The target is a nucleoside deaminase from Alcaligenaceae, and the binder is a 117-residue nanobody.

Target sequence: MTNTYVDSTELSPRDMKLLRQTIVLSEQSKNSGRHPFAALVADGNGTIVCMAGNNSMPPEGDPTQHAELRAAAEAAKLLSPEELAKCTLYTSAEPCCMCSGAIYWCGIGRVVYALAEEKLLELTGDHPENPTFSLPCREVFARGQRPVTVIGPLIEEEAAVPHHGFWT

Starting nanobody: EVQLVESGGGLVQPGGSLRLSCAASGGDIKGALIGWFRQAPGKEREFVAAISQLLDYTAYADSVKGRFTISADNSKNTAYLQMNSLKPEDTAVYYCAKHDDFSLIDWGQGTLVTVSS

This is the structural model for those sequences.
Amino acid sequence: MTNTYVDSTELSPRDMKLLRQTIVLSEQSKNSGRHPFAALVADGNGTIVCMAGNNSMPPEGDPTQHAELRAAAEAAKLLSPEELAKCTLYTSAEPCCMCSGAIYWCGIGRVVYALAEEKLLELTGDHPENPTFSLPCREVFARGQRPVTVIGPLIEEEAAVPHHGFWT
Amino acid sequence: EVQLVESGGGLVQPGGSLRLSCAASGGDIKGALIGWFRQAPGKEREFVAAISQLLDYTAYADSVKGRFTISADNSKNTAYLQMNSLKPEDTAVYYCAKHDDFSLIDWGQGTLVTVSS
Repeated sequence: MTNTYVDSTELSPRDMKLLRQTIVLSEQSKNSGRHPFAALVADGNGTIVCMAGNNSMPPEGDPTQHAELRAAAEAAKLLSPEELAKCTLYTSAEPCCMCSGAIYWCGIGRVVYALAEEKLLELTGDHPENPTFSLPCREVFARGQRPVTVIGPLIEEEAAVPHHGFWT
Repeated sequence: EVQLVESGGGLVQPGGSLRLSCAASGGDIKGALIGWFRQAPGKEREFVAAISQLLDYTAYADSVKGRFTISADNSKNTAYLQMNSLKPEDTAVYYCAKHDDFSLIDWGQGTLVTVSS
């Protein structure tokens, strides 16, 4: 069985830096009064194409505006399908099934996530603003017609920090 | 509403230097991703450099690494592109762009840089 967690040869220092930058953005999302989630998309050279926080609550947003969906959608407006296939989406938390679908449809080839959805559920519990779907992103991608590389969970204790005390 | 104004373009000889400025109003640059792009006549817009102070991040296109330096001054809400060792192929209209986690990308109107003998 192939382990989708990357050993040191598959996960670069650049990947770790970009992933930690999503945690910084997730703290910024929290500090602006939104849920503590963030994502960014980087091209094949590691250049950040776009970034997004959560915008799922009224009056500014709607329930579909998860960080991953927003970042993937914006990247798709800026890049060709060929360029998108070489991109990596970094996210502070495992993409839900909706966001996994958005990542797939946008043609992004690689996903690196920090906080697993299972561990996020322990933090959020039954909070009405985050009724976790519990459908792993790997199951969504496994049903597609093209591969999506998935790496995670990673640095979950760091990624959980913005969530501490937020859901209670 | 965010507005971006580029300045500092002009005519310069090969090997010379210019500093471009991107002054922002209606939004802070500190939390944003600020980028410089350029477009030569008949070509598509291409990436030059980017900075995010929040993320402690800079990036450069390979064609400008070692010659161009991006920076920001929060007190003036302005980003800069220091361009050294300029070449004729650097001739283009240079655009500043601003992006954050709430807004679409906002573009300036551009400033022309001509590198010619």

The site on the target centres on a strand, V49 to G53, with neighbouring loops and helices that carry Q21, V24, L25, R34 and R70. Numbering is sequential along each chain, without an antibody scheme. All structures and binding outcomes here are computed rather than measured.

## Mutant 1: L55V, F102T

Our model estimates that L55V with F102T greatly diminishes binding. Originally, L55 in CDR2 lies against target Q21, V24 and L25, and F102 in CDR3 against target S32 and R34. Smaller side chains may cover these patches poorly, but the mutant cannot be placed reliably.

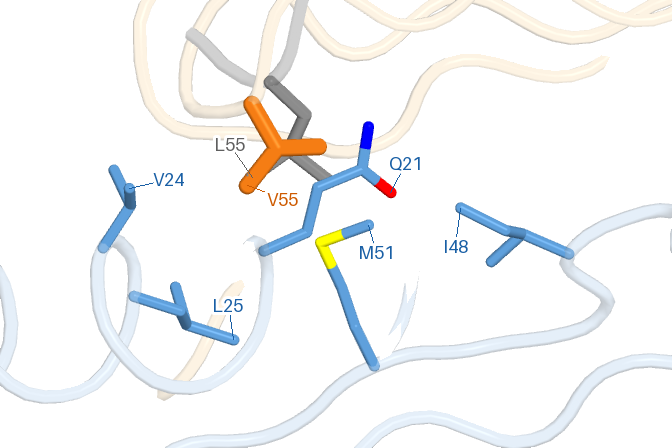
L55V near target Q21, V24 and L25, with the old side chain gray, the new one orange and target residues blue. These views use one predicted model apiece and draw its polar contacts as dashes; a bond that most other predictions lack is treated as absent in the text.

## Mutant 2: L55M, D100L

For L55M with D100L, the predicted outcome is a large loss of affinity. A flexible methionine replaces the branched leucine on the target helix, and a hydrophobic residue replaces an aspartate that only grazes target M51. Without a dependable structure, the cause is unresolved.

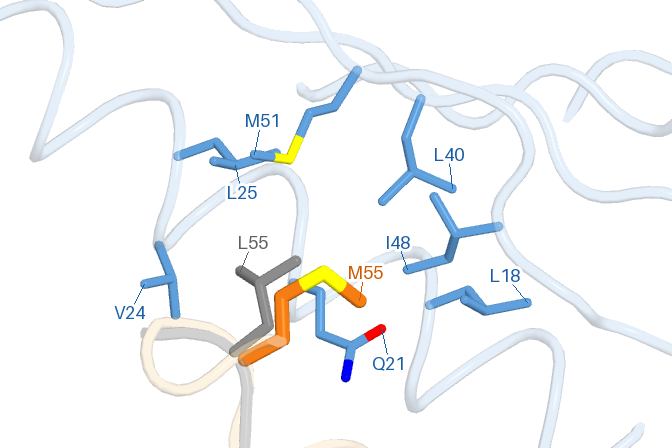
L55M laid onto the earlier pose, near target Q21, V24 and L25.

## Mutant 3: D101K, F102L

Following D101K and F102L, the nanobody is predicted to bind more weakly. Lysine gives up the salt bridge to target R34, although it reaches target Q28 and S29 and hydrogen-bonds to S32. L102 keeps target R34 but loses S32. Both the charge reversal and the missing ring may contribute.

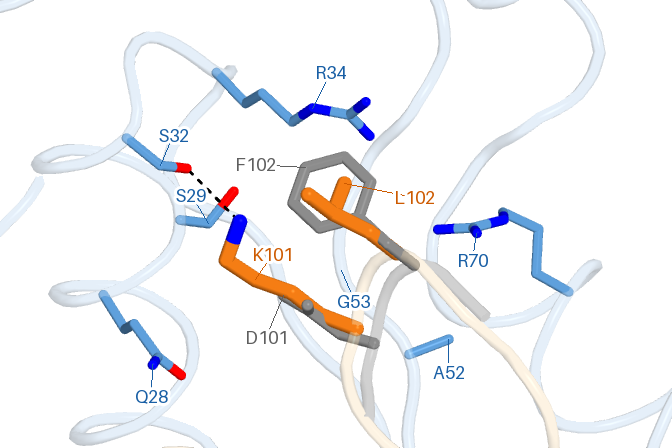
D101K and F102L beside target Q28, S29, S32 and R34.

## Mutant 4: L54F, L55F

With L54F and L55F, modelled binding gets much worse. The two CDR2 leucines together cover target Q21, V24, L25 and Q28. Two rigid rings may be too bulky for this helix face, though their placement is uncertain.

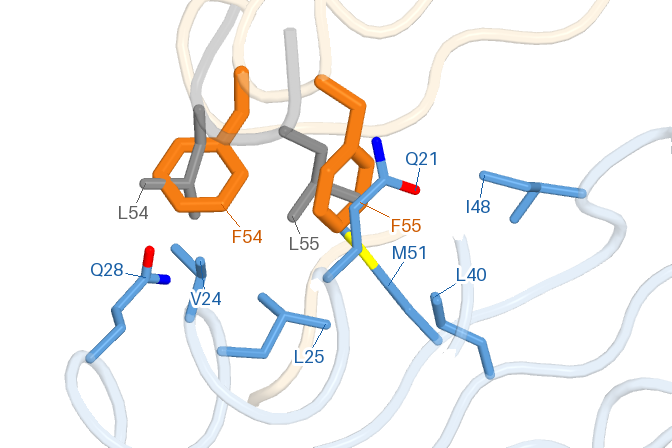
L54F and L55F with target Q21, V24, L25 and Q28.

## Mutant 5: Y57R, D101T

Once Y57R and D101T are introduced, binding is expected to fall sharply. Arginine trades tyrosine's hydrogen bond to the target I48 backbone for one to G46, and approaches target K17, which probably repels it. T101 loses the salt bridge to target R34 while gaining contact with L25 and G53.

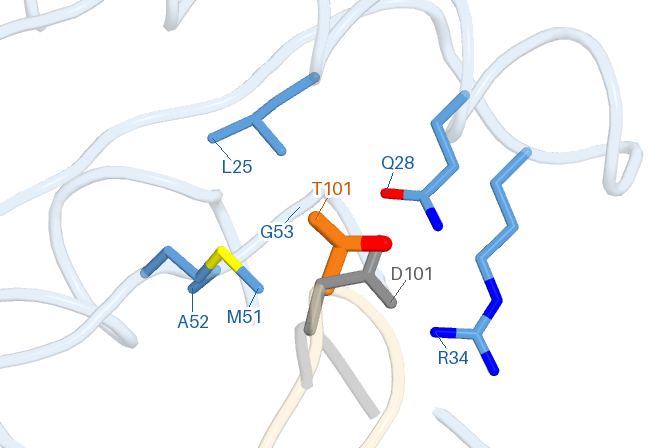
D101T among target L25, R34, A52 and G53.

## Mutant 6: Y57W, D101G

The model estimates that Y57W with D101G weakens binding severely. Tryptophan lacks the hydroxyl suited to bonding with the target I48 backbone, and glycine cannot pair with target R34. These are plausible costs, but no trustworthy arrangement emerges.

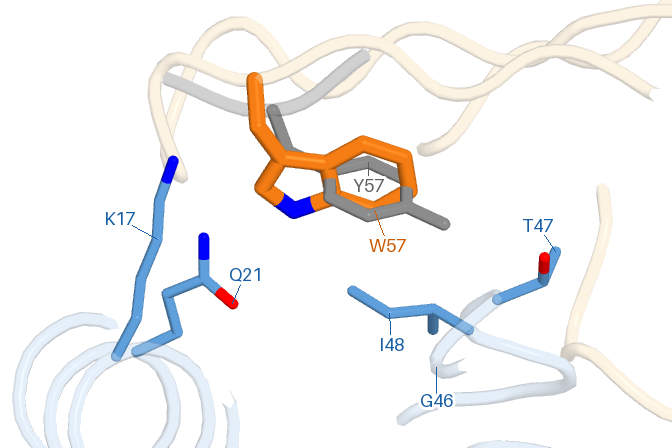
Y57W laid onto the earlier pose, near target K17, T47 and I48.

## Mutant 7: G31T, H99Q

For G31T with H99Q, the prediction is a gain of affinity. Where G31 in CDR1 only brushes target M51, threonine rests against target Q28. Q99 retains histidine's contact with target C50 and hydrogen bond to the M51 backbone, and adds packing against M51. Binder D101 also gains a backbone-to-backbone bond with target G53. Either replacement could be responsible, and both are carried forward.

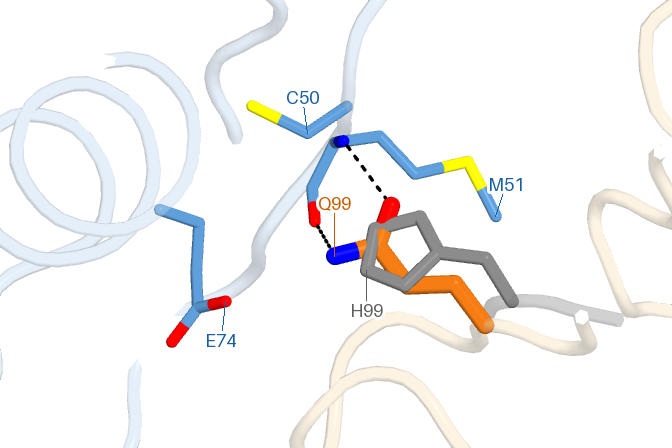
H99Q beside target C50, M51 and E74.

## Mutant 8: S52N, D101L

Following S52N and D101L, predicted binding is stronger than in mutant 7. There, D101 makes backbone hydrogen bonds to target G53 and R70 but no longer shows its salt bridge. Leucine keeps both bonds and nestles among target L25, Q28, M51, A52 and G53, suggesting useful burial of nonpolar surface.

N52 grazes target M51, where serine has no stable contact, and binder L104 loses its packing against target E74. Both replacements are kept, their separate effects unknown.

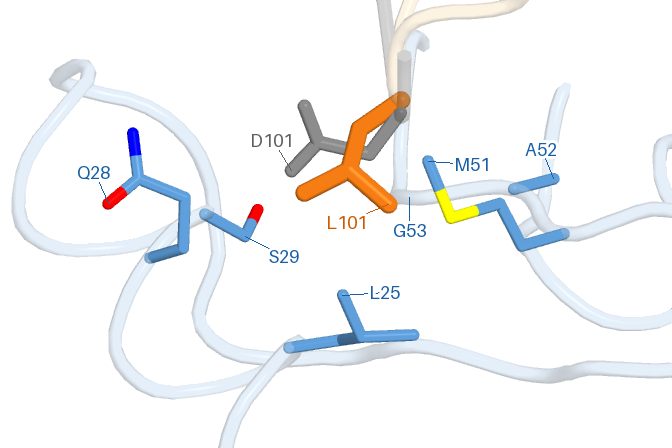
D101L among target L25, Q28, M51, A52 and G53.

## Mutant 9: L55F, F102W

With L55F and F102W, computed binding becomes far worse. F55 reaches target I48 but loses the backbone hydrogen bond to Q21. W102 gains target Q28 and gives up S29 and G53, while binder L54 leaves target Q28. The larger rings seem to disturb the fit along the helix.

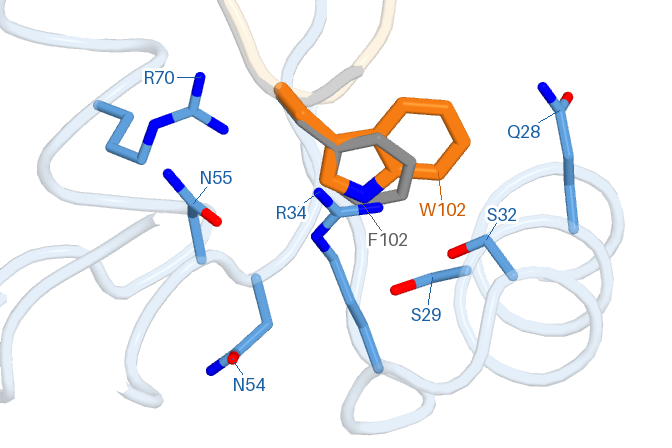
F102W near target Q28, S29, S32 and R34.

## Mutant 10: L55W, L101Y

Once L55W and L101Y are made, binding is expected to drop far below the best design so far. Both leucines contact target L25, and large aromatics may crowd that surface. The mutant's own contacts are too uncertain to confirm this.

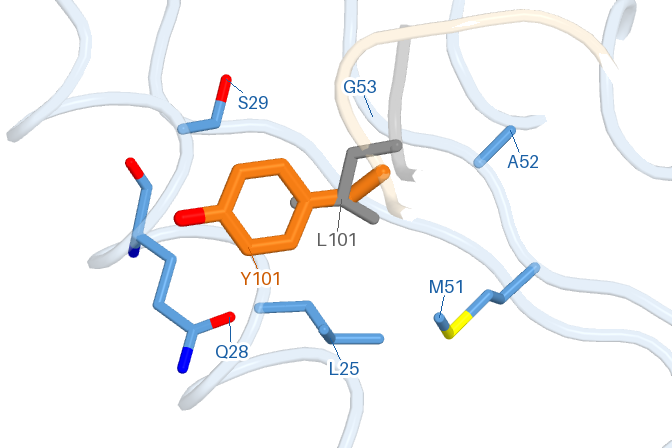
L101Y with target L25, Q28, M51 and A52.

## Mutant 11: L33F, A59I

Our model estimates that L33F with A59I greatly reduces binding. F33 keeps target M51 and adds I48, while position 59 still only skims target T47. Elsewhere, binder F47 loses target T47 and binder Q99 loses target C50, so the added bulk may displace neighbouring contacts.

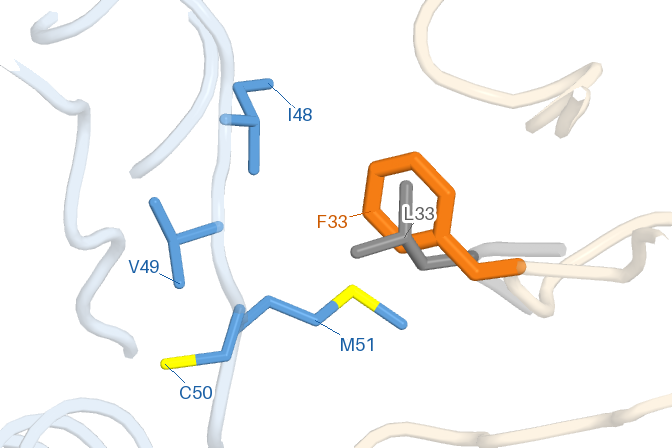
L33F beside target I48, C50 and M51.

## Mutant 12: L33K, L55W

For L33K with L55W, a large loss of affinity is predicted. Lysine brings charge to a position that rests on nonpolar target M51, and tryptophan enlarges the side chain facing the target helix. Either could interfere, but no reliable complex is obtained.

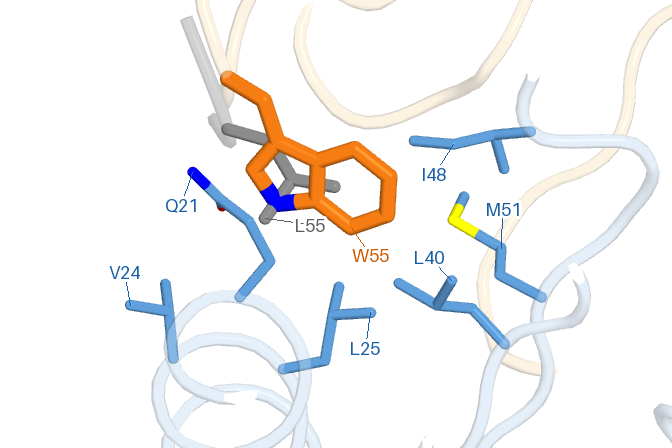
L55W near target Q21, V24 and L25.

## Mutant 13: Y57R, L101R

Following Y57R and L101R, the nanobody is predicted to bind much more weakly. Arginines replace both the ring on target I48 and the leucine between target L25 and A52. Repulsion from target K17 and the cost of burying charge are possible explanations, as the binding geometry is unsettled.

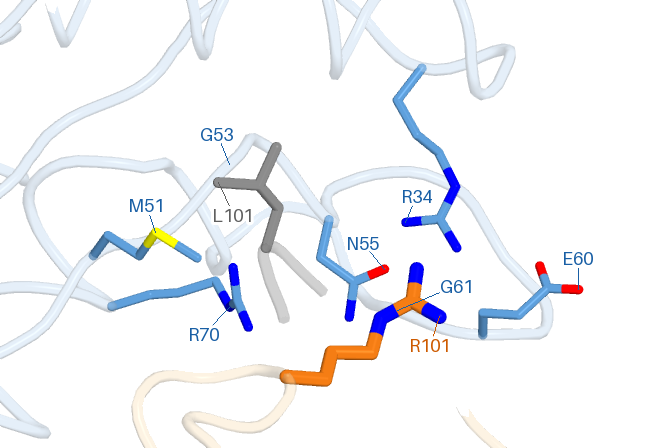
L101R laid onto the earlier pose, near target R34, G53 and R70.

## Mutant 14: Y57D, Q99S

With Y57D and Q99S, modelled binding worsens greatly. Both shorter side chains lose their hydrogen bonds to the target backbone, at I48 and M51 respectively, and scarcely reach the surface. Binder L33 also slips from target M51 to I48, consistent with looser anchoring along the strand.

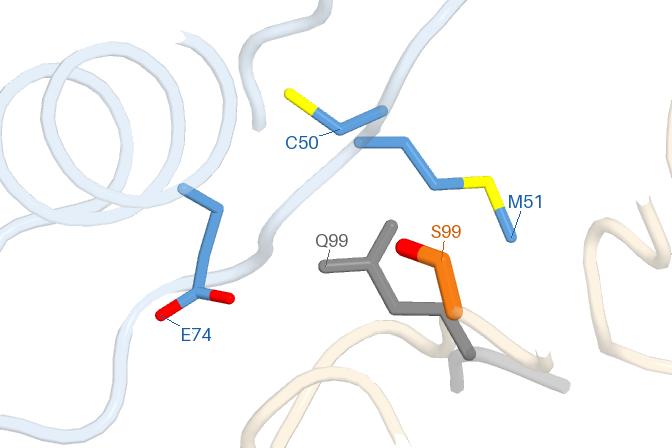
Q99S beside target C50, M51 and E74.

## Mutant 15: L33M, S103I

Once L33M and S103I are introduced, binding is expected to decrease relative to the best design so far. M33 keeps target M51 and adds I48, but I103 loses serine's backbone hydrogen bond to target R70. That loss may outweigh gains elsewhere, including a bond from binder T31 to target Q28.

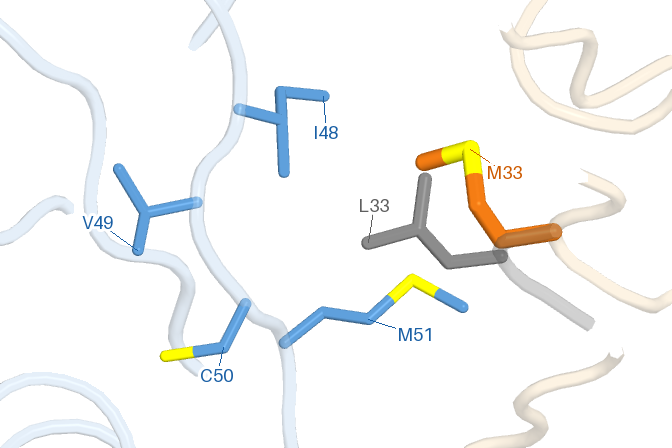
L33M with target I48, C50 and M51.

## Mutant 16: L33I, D100I

The model estimates that L33I with D100I sharply diminishes binding. I33 retains target M51 and adds C50, while position 100 remains in marginal contact with target M51. These contacts do not explain the loss.

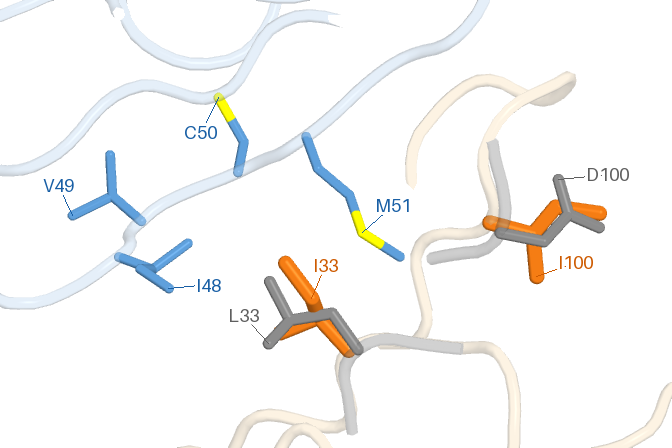
L33I and D100I near target C50 and M51.

## Mutant 17: L33F, F102P

For L33F with F102P, the predicted outcome is much lower affinity. Proline preserves the backbone bond to target R70 but loses the ring's packing against S29, S32, R34 and G53. As in mutant 11, F33 reaches target I48 while binder Q99 loses target C50, so both replacements may be costly.

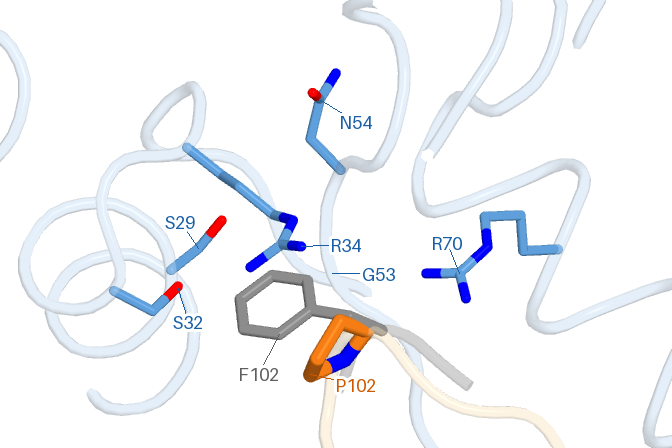
F102P among target S29, S32, R34 and G53.

## Mutant 18: Q99N, L104S

Following Q99N and L104S, the nanobody is predicted to bind more strongly. The shorter amide keeps target C50 and the hydrogen bond to the M51 backbone. S104, like leucine, only brushes target E74 and K77, and binder F102 loses its backbone bond to target R70. Serine may suit this charged edge better, but the contacts offer no clear explanation. Both replacements are kept.

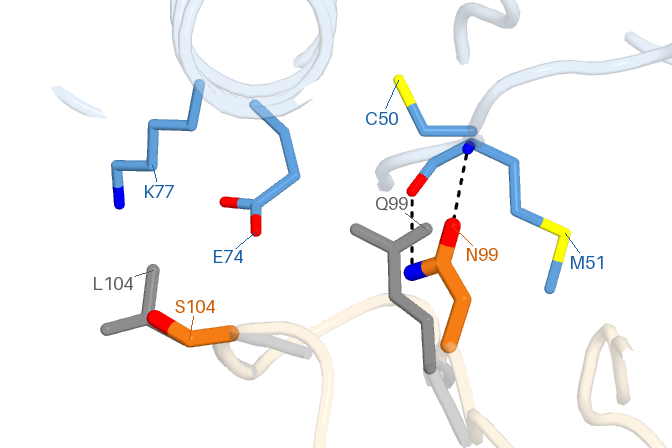
Q99N and L104S with target C50, M51, E74 and K77.

## Final design and target preferences

Mutant 18 is the best design overall. It carries G31T, S52N, H99N, D101L and L104S, and is predicted to bind far better than the starting nanobody, with a confidently modelled interface.

Final sequence: EVQLVESGGGLVQPGGSLRLSCAASGGDIKTALIGWFRQAPGKEREFVAAINQLLDYTAYADSVKGRFTISADNSKNTAYLQMNSLKPEDTAVYYCAKNDLFSSIDWGQGTLVTVSS

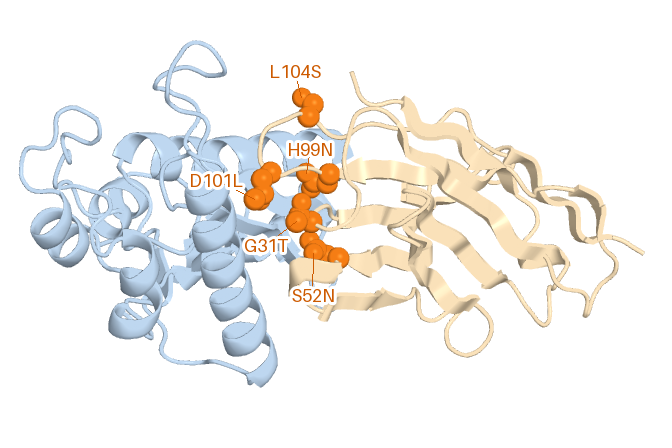
The whole final complex, with the target pale blue, the binder pale orange and side chains that differ from the start as orange spheres.

The predictions favor close-fitting hydrophobic side chains combined with hydrogen bonds to the target backbone. Because replacements always come in pairs, preferences at single positions are inferences.

In CDR3, they favor an amide at 99 bonding to the target M51 backbone, leucine at 101 between the target's helix and strand, and phenylalanine at 102 against target S29, S32 and R34. In CDR2, they favor leucines at 54 and 55 on the helix around target V24, and tyrosine at 57 bonding to the target I48 backbone. Binder L33, F47 and I105 complete the interface at target M51, T47 and E74, respectively.

The predictions disfavor aromatics at binder positions 33, 54, 55 and 101, charge at 33 or 57, positive charge at 101, and serine at 99. Every mutant replacing L33, L55, Y57 or F102 is predicted to bind worse, even when it adds contacts, so the predictions favor leaving these side chains in place.